Engineer: This site on L-threonylcarbamoyladenylate synthase, from unclassified Bdellovibrionales, mixes lysine-rich loops with strands bearing both greasy and charged side chains. How does a nanobody satisfy both kinds of chemistry?

Target: MSYENIYIYPTDTVWGIGASIYLKEAQVQIAQIKKTSADKPLSIIFYDLDEVMTSFDLPEFMDKVWLQKFFSLETTLAVDINRAKIQIPPWINHGGPMVAFRCVSNNALKLIMAKVKAPITTTSLNHTASPPLIIKKEAFAFYLKYCKSAQFVEDDQQTLSGHSSTFVKFNDLEKFSIIRKGAISERVERYLGL

Starting nanobody: QVQLVETGGGLVQPGGSLRLSCAASGFDIEDRVIGWARQVPGKGLEWVSYIDFLGYLYYQDSVKGRFTISRDNAKSTVYLQMNSLKPEDTAVYYCATSEDDPDDDPEIDSWGQGTQVTVSS

In silico complex, binder last:
Amino acid sequence: MSYENIYIYPTDTVWGIGASIYLKEAQVQIAQIKKTSADKPLSIIFYDLDEVMTSFDLPEFMDKVWLQKFFSLETTLAVDINRAKIQIPPWINHGGPMVAFRCVSNNALKLIMAKVKAPITTTSLNHTASPPLIIKKEAFAFYLKYCKSAQFVEDDQQTLSGHSSTFVKFNDLEKFSIIRKGAISERVERYLGL
Amino acid sequence: QVQLVETGGGLVQPGGSLRLSCAASGFDIEDRVIGWARQVPGKGLEWVSYIDFLGYLYYQDSVKGRFTISRDNAKSTVYLQMNSLKPEDTAVYYCATSEDDPDDDPEIDSWGQGTQVTVSS
């Protein structure tokens, strides 16, 4: 079994694992590696804010400056799928009404996006219910043991906070709610006027 | 504090239907995983169906096409419509929630008193 379309990479929070949103088989393989259900909705990660803005119909106040600040606060944003201007494959949201994404600009993701030329799925590098991996040595050990044929992409310049992102929902009434508090969720709340 | 109160269980013949209701309080049901788990004798609690915080609907394979989960956010109420019931659906059904995140499978954190569903001729 080859995991050649699967990427392992550091983010601003924890080590991540993902593959092109257009590759269903890769998503099934990631679920197998994590020992989790393949039916679970998946989050998307972008490198480039311009791609976020072309991919989603966001309200005018969510301009590039606003989004740059928002994503600098270690955040994931979920919006109604009707805001998507790209086709979201059915294996991403499994028929659900919302889609979640984040934007992280680092060298690892730049290299991955240059090769993949598509948004990729993102989730923590771990077996389900185990703590996510933060330290490169431990992420590499996981890679060697469970998914050696995947693409392990280093970025020694990326500092990892060690905490999950603050997960923010933006609903049909244009209201924000915090689904999961990250390390700096109080700053996110202030930024959103919560 | 989280409170979950189930109603609607009972005795029904095979092929029959029941509708379970869960009154939830102490949290916004739109922002958590909420749904139904069942206790089968000799086994632990298993998710039967849930609605996650993004509106994704999960169904256990054994109930797909027969059970329908729904919610009324204004009433803070979650429902399970159970059709074409089989003897193997016999269990105590619990309304349950999870504070789990999108990166992991949801684990049951809180549940109510349970309601007995018995499918027997």

Analyst: Every structure and binding outcome here is a computer prediction, not a measurement. Numbering is sequential along each chain, not by an antibody scheme. Swaps are always in the binder, and each trial is compared with the parent, the best design so far.

Engineer: What happens with glycine 55 to asparagine plus aspartate 101 to tyrosine? In CDR2, Gly55 grazes target Gly96 and Pro97; in CDR3, Asp101 packs against target Arg180 and forms a salt bridge with it.

Analyst: The pair is predicted to bind more weakly, with no reliable pose. Losing the salt bridge may matter, but either swap could be responsible.

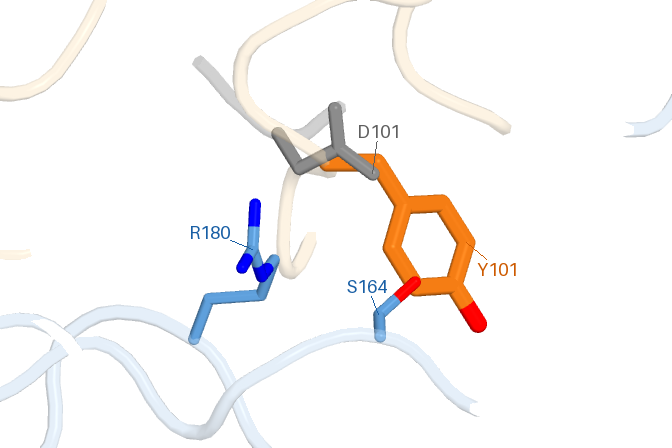
Aspartate 101 to tyrosine near Ser164 and Arg180, with the old side chain gray, the new one orange and target residues blue. In every panel, a dashed line is a polar contact in that particular model; the discussion ignores those that don't recur across predictions.

Engineer: And aspartate 101 to valine alone, at that same Arg180 contact?

Analyst: Predicted binding is far weaker, and the placement is uncertain. Valine cannot pair with arginine's positive charge, which suggests the carboxylate matters here.

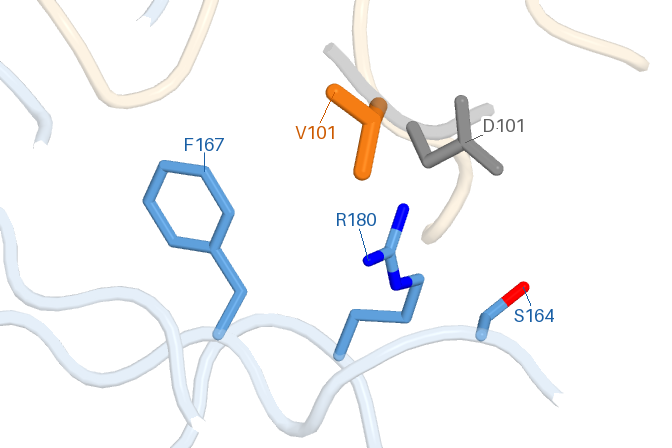
Aspartate 101 to valine, with target Ser164, Phe167 and Arg180.

Engineer: How about tyrosine 56 to aspartate with aspartate 103 to asparagine? Tyr56 hydrogen-bonds to the backbone of target Asp39 and rests on Pro41 and His94. Asp103 has a backbone hydrogen bond with target Lys40 and a salt bridge to Arg180.

Analyst: This variant is predicted to bind much more weakly. No dependable pose emerges; losing the ring, the charge pair or both could explain it.

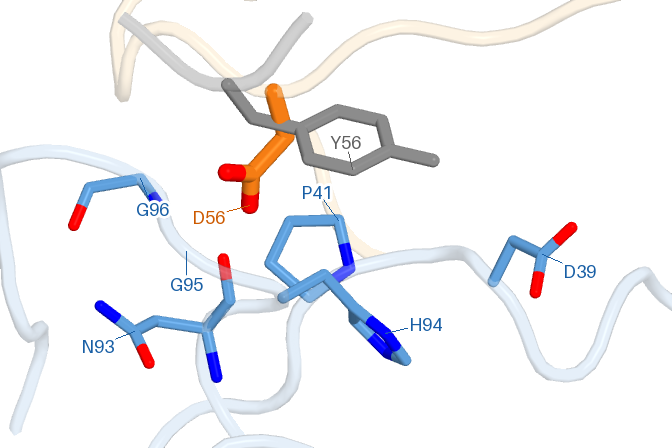
Tyrosine 56 to aspartate, near target Asp39, Pro41 and His94.

Engineer: Glutamate 107 to lysine reverses a CDR3 charge that only brushes target Ala129. What follows?

Analyst: It is predicted to bind more tightly and becomes the parent. Lys107 still just brushes Ala129, and binder Asp101 stops packing on Arg180 while keeping its salt bridge. The contacts don't explain the gain.

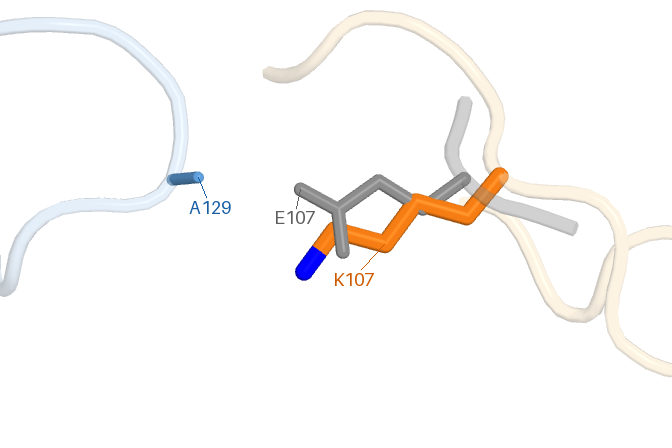
Glutamate 107 to lysine, beside target Ala129.

Engineer: Take leucine 54 to isoleucine and tyrosine 56 to isoleucine. Leu54 sits on target Met98 and Phe167, and Tyr56 against Asp39, Pro41 and His94.

Analyst: The model expects much weaker binding and settles on no pose. Isoleucine branches nearer the backbone than leucine and lacks tyrosine's ring and hydroxyl, so either position may fit poorly.

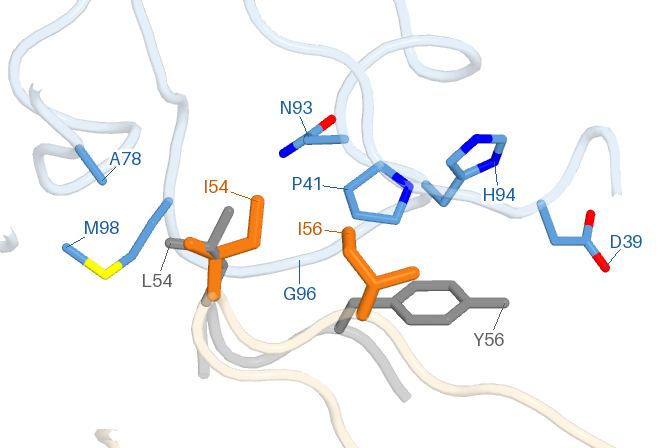
Leucine 54 and tyrosine 56 to isoleucine, near target Pro41, His94 and Met98.

Engineer: What about aspartate 101 to isoleucine with aspartate 105 to isoleucine? Asp101 pairs with target Arg180, while Asp105 hydrogen-bonds to Thr36 and the Ser37 backbone.

Analyst: Together they are predicted to bind far more weakly, without a trustworthy pose. Hydrocarbon side chains probably leave those polar partners unsatisfied.

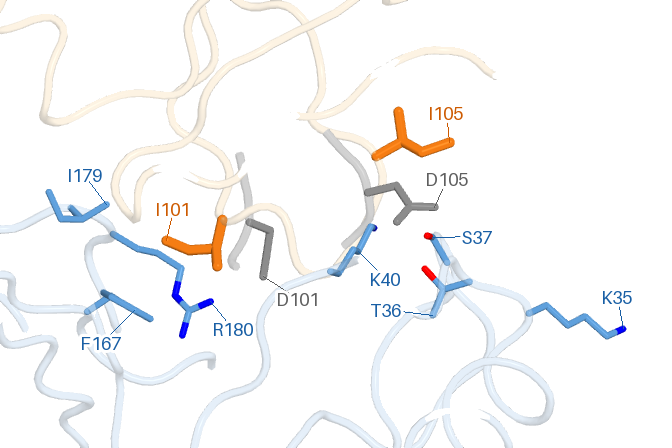
Aspartates 101 and 105 to isoleucine, near target Thr36, Ser37 and Arg180.

Engineer: In CDR1, Glu30 has a backbone hydrogen bond with target Lys169. What does glutamate 30 to methionine do?

Analyst: It weakens predicted binding, although Met30 keeps that bond. Perhaps the acid offers a longer-range attraction to the lysine.

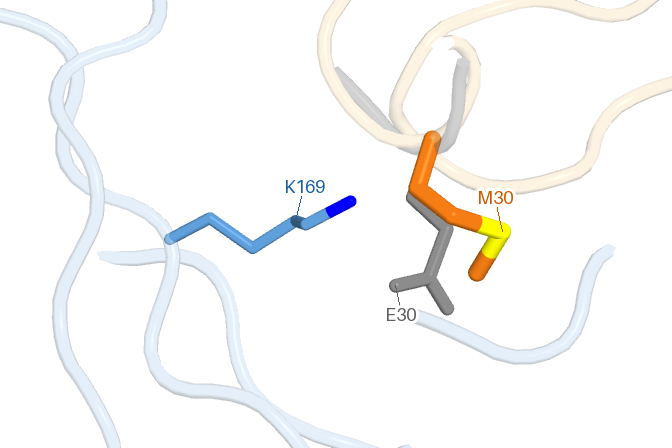
Glutamate 30 to methionine, beside target Lys169.

Engineer: Suppose tyrosine 56 to histidine joins aspartate 105 to isoleucine. The old residues meet target Asp39, Pro41 and His94, and Thr36 and Ser37, respectively.

Analyst: Much weaker binding is predicted, with no clear placement. Histidine has less reach than tyrosine, and isoleucine's side chain cannot hydrogen-bond, but their effects aren't separable.

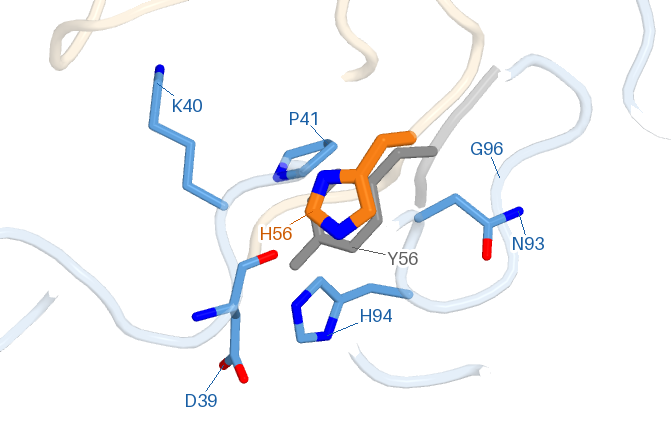
Tyrosine 56 to histidine, near target Asp39, Pro41 and His94.

Engineer: Consider proline 102 to tryptophan and aspartate 104 to glutamine. Both old residues have backbone hydrogen bonds with target Lys40. Pro102 also packs on Phe167 and Arg180, and Asp104 bonds to the Ala129 backbone.

Analyst: The combination is predicted to bind far more weakly, and its pose is unresolved. Larger side chains may distort this closely fitted stretch of CDR3.

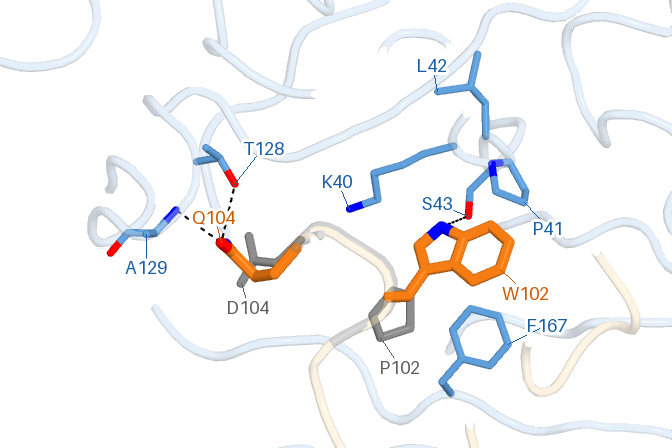
Proline 102 to tryptophan and aspartate 104 to glutamine, near target Lys40, Ala129 and Phe167.

Engineer: Asp52 in CDR2 hardly reaches target Pro41. How does aspartate 52 to tryptophan fare?

Analyst: It is predicted to bind more weakly. Trp52 and binder Leu54 now pack on Pro41, but binder Phe53 loses its bond with Lys169, and Tyr56 its Asp39 bond and His94 packing. The bulky ring seems to displace its neighbors.

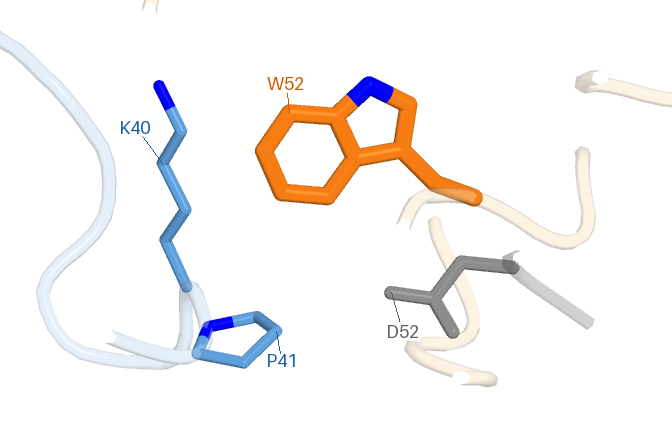
Aspartate 52 to tryptophan, with target Lys40 and Pro41.

Engineer: And phenylalanine 53 to histidine with aspartate 101 to leucine? Phe53 lies on target Phe167 and Ile179, with a backbone hydrogen bond to Lys169; Asp101 pairs with Arg180.

Analyst: Predicted binding falls sharply. His53 keeps Ile179 and Lys169 but leaves Phe167. Leu101 packs on Phe167 and Arg180, while binder Pro102 loses both and Asp103 loses its salt bridge. New contacts, including binder Asp105 pairing with Lys40, apparently cannot compensate.

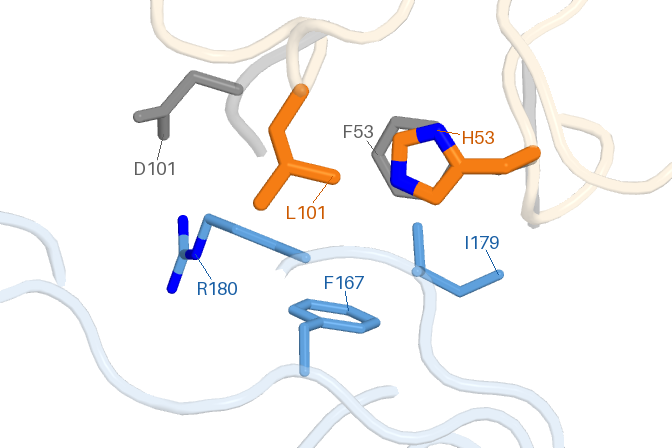
Phenylalanine 53 to histidine and aspartate 101 to leucine, with target Phe167, Ile179 and Arg180.

Engineer: What of aspartate 52 to glutamine, by target Pro41, plus phenylalanine 53 to leucine, on Phe167 and Ile179?

Analyst: They are predicted to bind much more weakly, with no convincing pose. Crowding at 52 and the missing ring at 53 are both plausible causes.

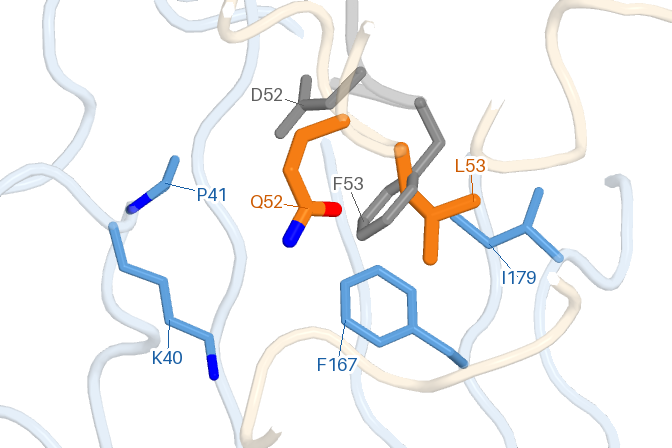
Aspartate 52 to glutamine and phenylalanine 53 to leucine, near target Pro41, Phe167 and Ile179.

Engineer: Now glycine 55 to aspartate and tyrosine 58 to tryptophan. Gly55 skims target Gly96 and Pro97, and Tyr58 has no consistent contact.

Analyst: This design is predicted to bind more tightly, so both swaps carry forward. Asp55 packs on Pro97 and Trp58 hydrogen-bonds to Asp39. Binder Leu54 adds Ala78 and Lys169, though Tyr56 stops packing on Asp39. A broader CDR2 footprint may explain it, but neither swap can be credited alone.

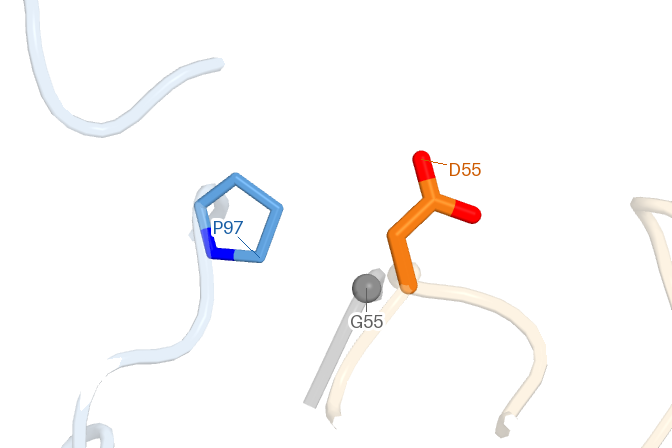
Glycine 55 to aspartate, beside target Pro97.

Engineer: What comes of phenylalanine 53 to tyrosine with aspartate 100 to proline? Phe53 meets target Phe167, Ile179 and Lys169; Asp100 in CDR3 has no lasting partner.

Analyst: Tighter binding is predicted, making this the parent. Tyr53 preserves those contacts and Pro100 packs on Ile179. Binder Asp103 gains a backbone hydrogen bond with Lys34, while Asp105 loses one with Thr128. Proline may stiffen the loop, though the hydroxyl could also contribute.

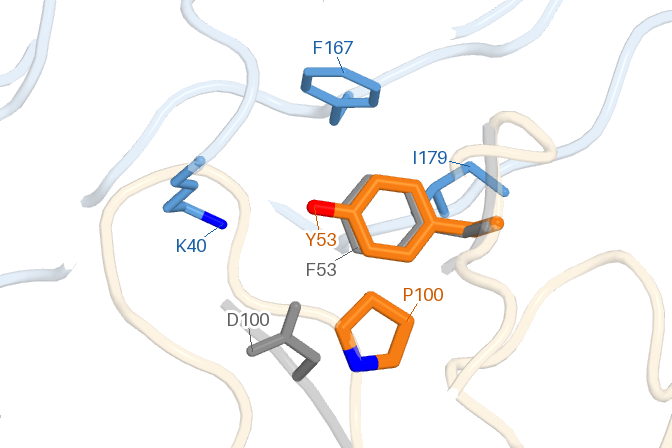
Phenylalanine 53 to tyrosine and aspartate 100 to proline, with target Lys40, Phe167 and Ile179.

Engineer: Then tyrosine 53 to leucine, replacing the ring on target Phe167 and Ile179?

Analyst: It is predicted to bind far more weakly. Leu53 keeps Ile179 and Lys169 but misses Phe167. Binder Glu30 and Asp31 lose their bonds to Lys169, and Asp31 its bond to Ser177. Binder Asp55 pairs with Lys169 instead, and Asp61 comes close to the like-charged target Asp39. A six-membered aromatic ring probably holds the binder in register.

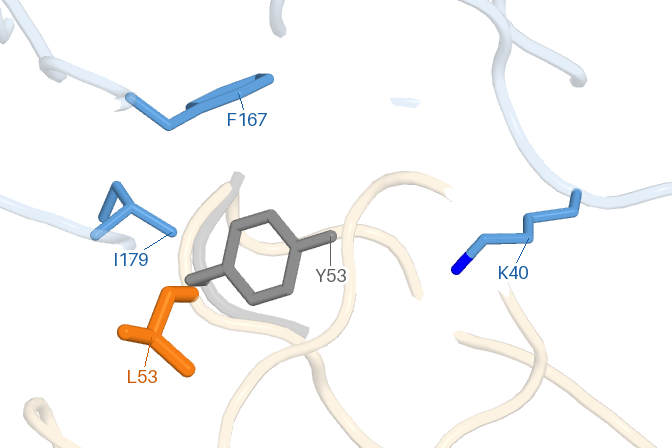
Tyrosine 53 to leucine, with target Lys40, Phe167 and Ile179.

Engineer: How does proline 102 to aspartate do? Pro102 packs on target Phe167 and Arg180, and its backbone bonds with Lys40.

Analyst: The predicted weakening is large. Asp102 retains Phe167 and forms a salt bridge with Arg180, but the Lys40 bond goes. Binder Asp101 loses its own bridge, Asp103 its Lys34 bond and Asp31 its Ser177 bond. The new acid seems to compete for Arg180 while giving up proline's shape.

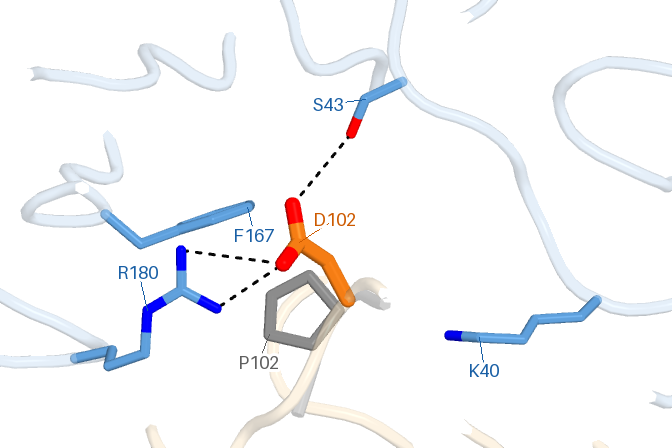
Proline 102 to aspartate, near target Lys40, Phe167 and Arg180.

Engineer: And proline 100 to asparagine with aspartate 103 to lysine? Pro100 touches target Ile179; Asp103 engages Lys34, Thr123, Ser124 and Arg180.

Analyst: That pair is predicted to bind much more weakly, and cannot be placed with confidence. Lysine could repel Arg180, and asparagine may loosen the loop.

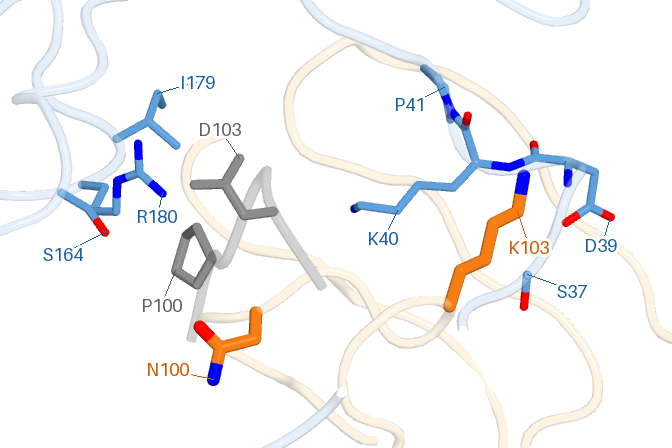
Proline 100 to asparagine and aspartate 103 to lysine, overlaid on the parent's pose near target Lys40, Ile179 and Arg180.

Engineer: Leu54 nestles among target Ala78, Met98, Phe167 and Lys169. What does leucine 54 to phenylalanine give?

Analyst: Far weaker predicted binding. Phe54 keeps those contacts except Lys169, but binder Tyr53 leaves Phe167 and Asp104 loses its backbone bond with Lys40. The ring is probably too large for this space.

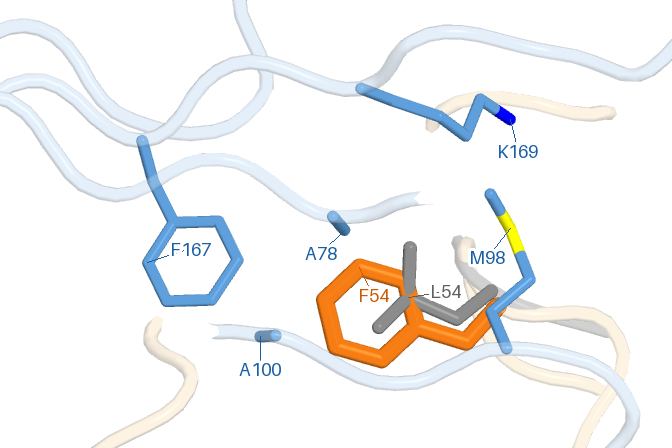
Leucine 54 to phenylalanine, near target Ala78, Met98, Phe167 and Lys169.

Engineer: Which design comes out best overall?

Analyst: The one carrying Tyr53, Asp55, Trp58, Pro100 and Lys107. It has a confidently modelled interface and is predicted to bind far more tightly than the start.

Final nanobody: QVQLVETGGGLVQPGGSLRLSCAASGFDIEDRVIGWARQVPGKGLEWVSYIDYLDYLWYQDSVKGRFTISRDNAKSTVYLQMNSLKPEDTAVYYCATSEPDPDDDPKIDSWGQGTQVTVSS

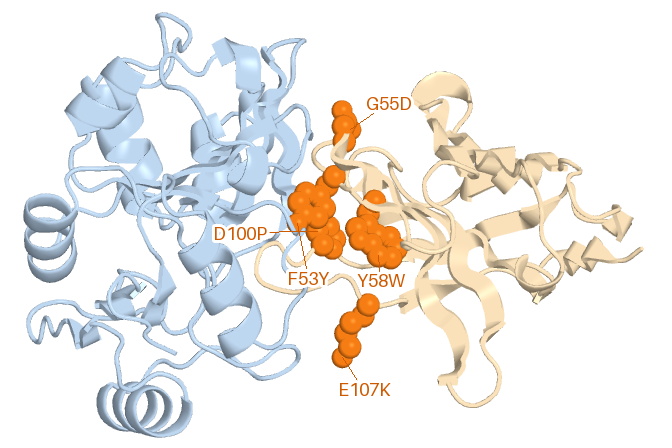
The final complex, with the target pale blue, the binder pale orange and side chains that differ from the start as orange spheres.

Engineer: So what does this target want from a binder?

Analyst: The predictions favor fitted hydrophobic packing flanked by acids. Target Phe167, Ile179 and Met98 suit tyrosine or phenylalanine at binder position 53, leucine at 54 and proline at 102. Acids at 101 and 103 meet target Arg180, and those at 30 and 31 face Lys169. Tyr56, Asp104 and Asp105 hold the target's loops, though they change only in paired trials.

Gains come where the binder barely makes contact: Lys107, Asp55 with Trp58, and Pro100 alongside Tyr53. The predictions argue against bulk at 52 or 54, losing the ring at 53, hydrophobic replacements at 101 and another acid at 102. A new contact is worth little if it displaces the neighboring ones.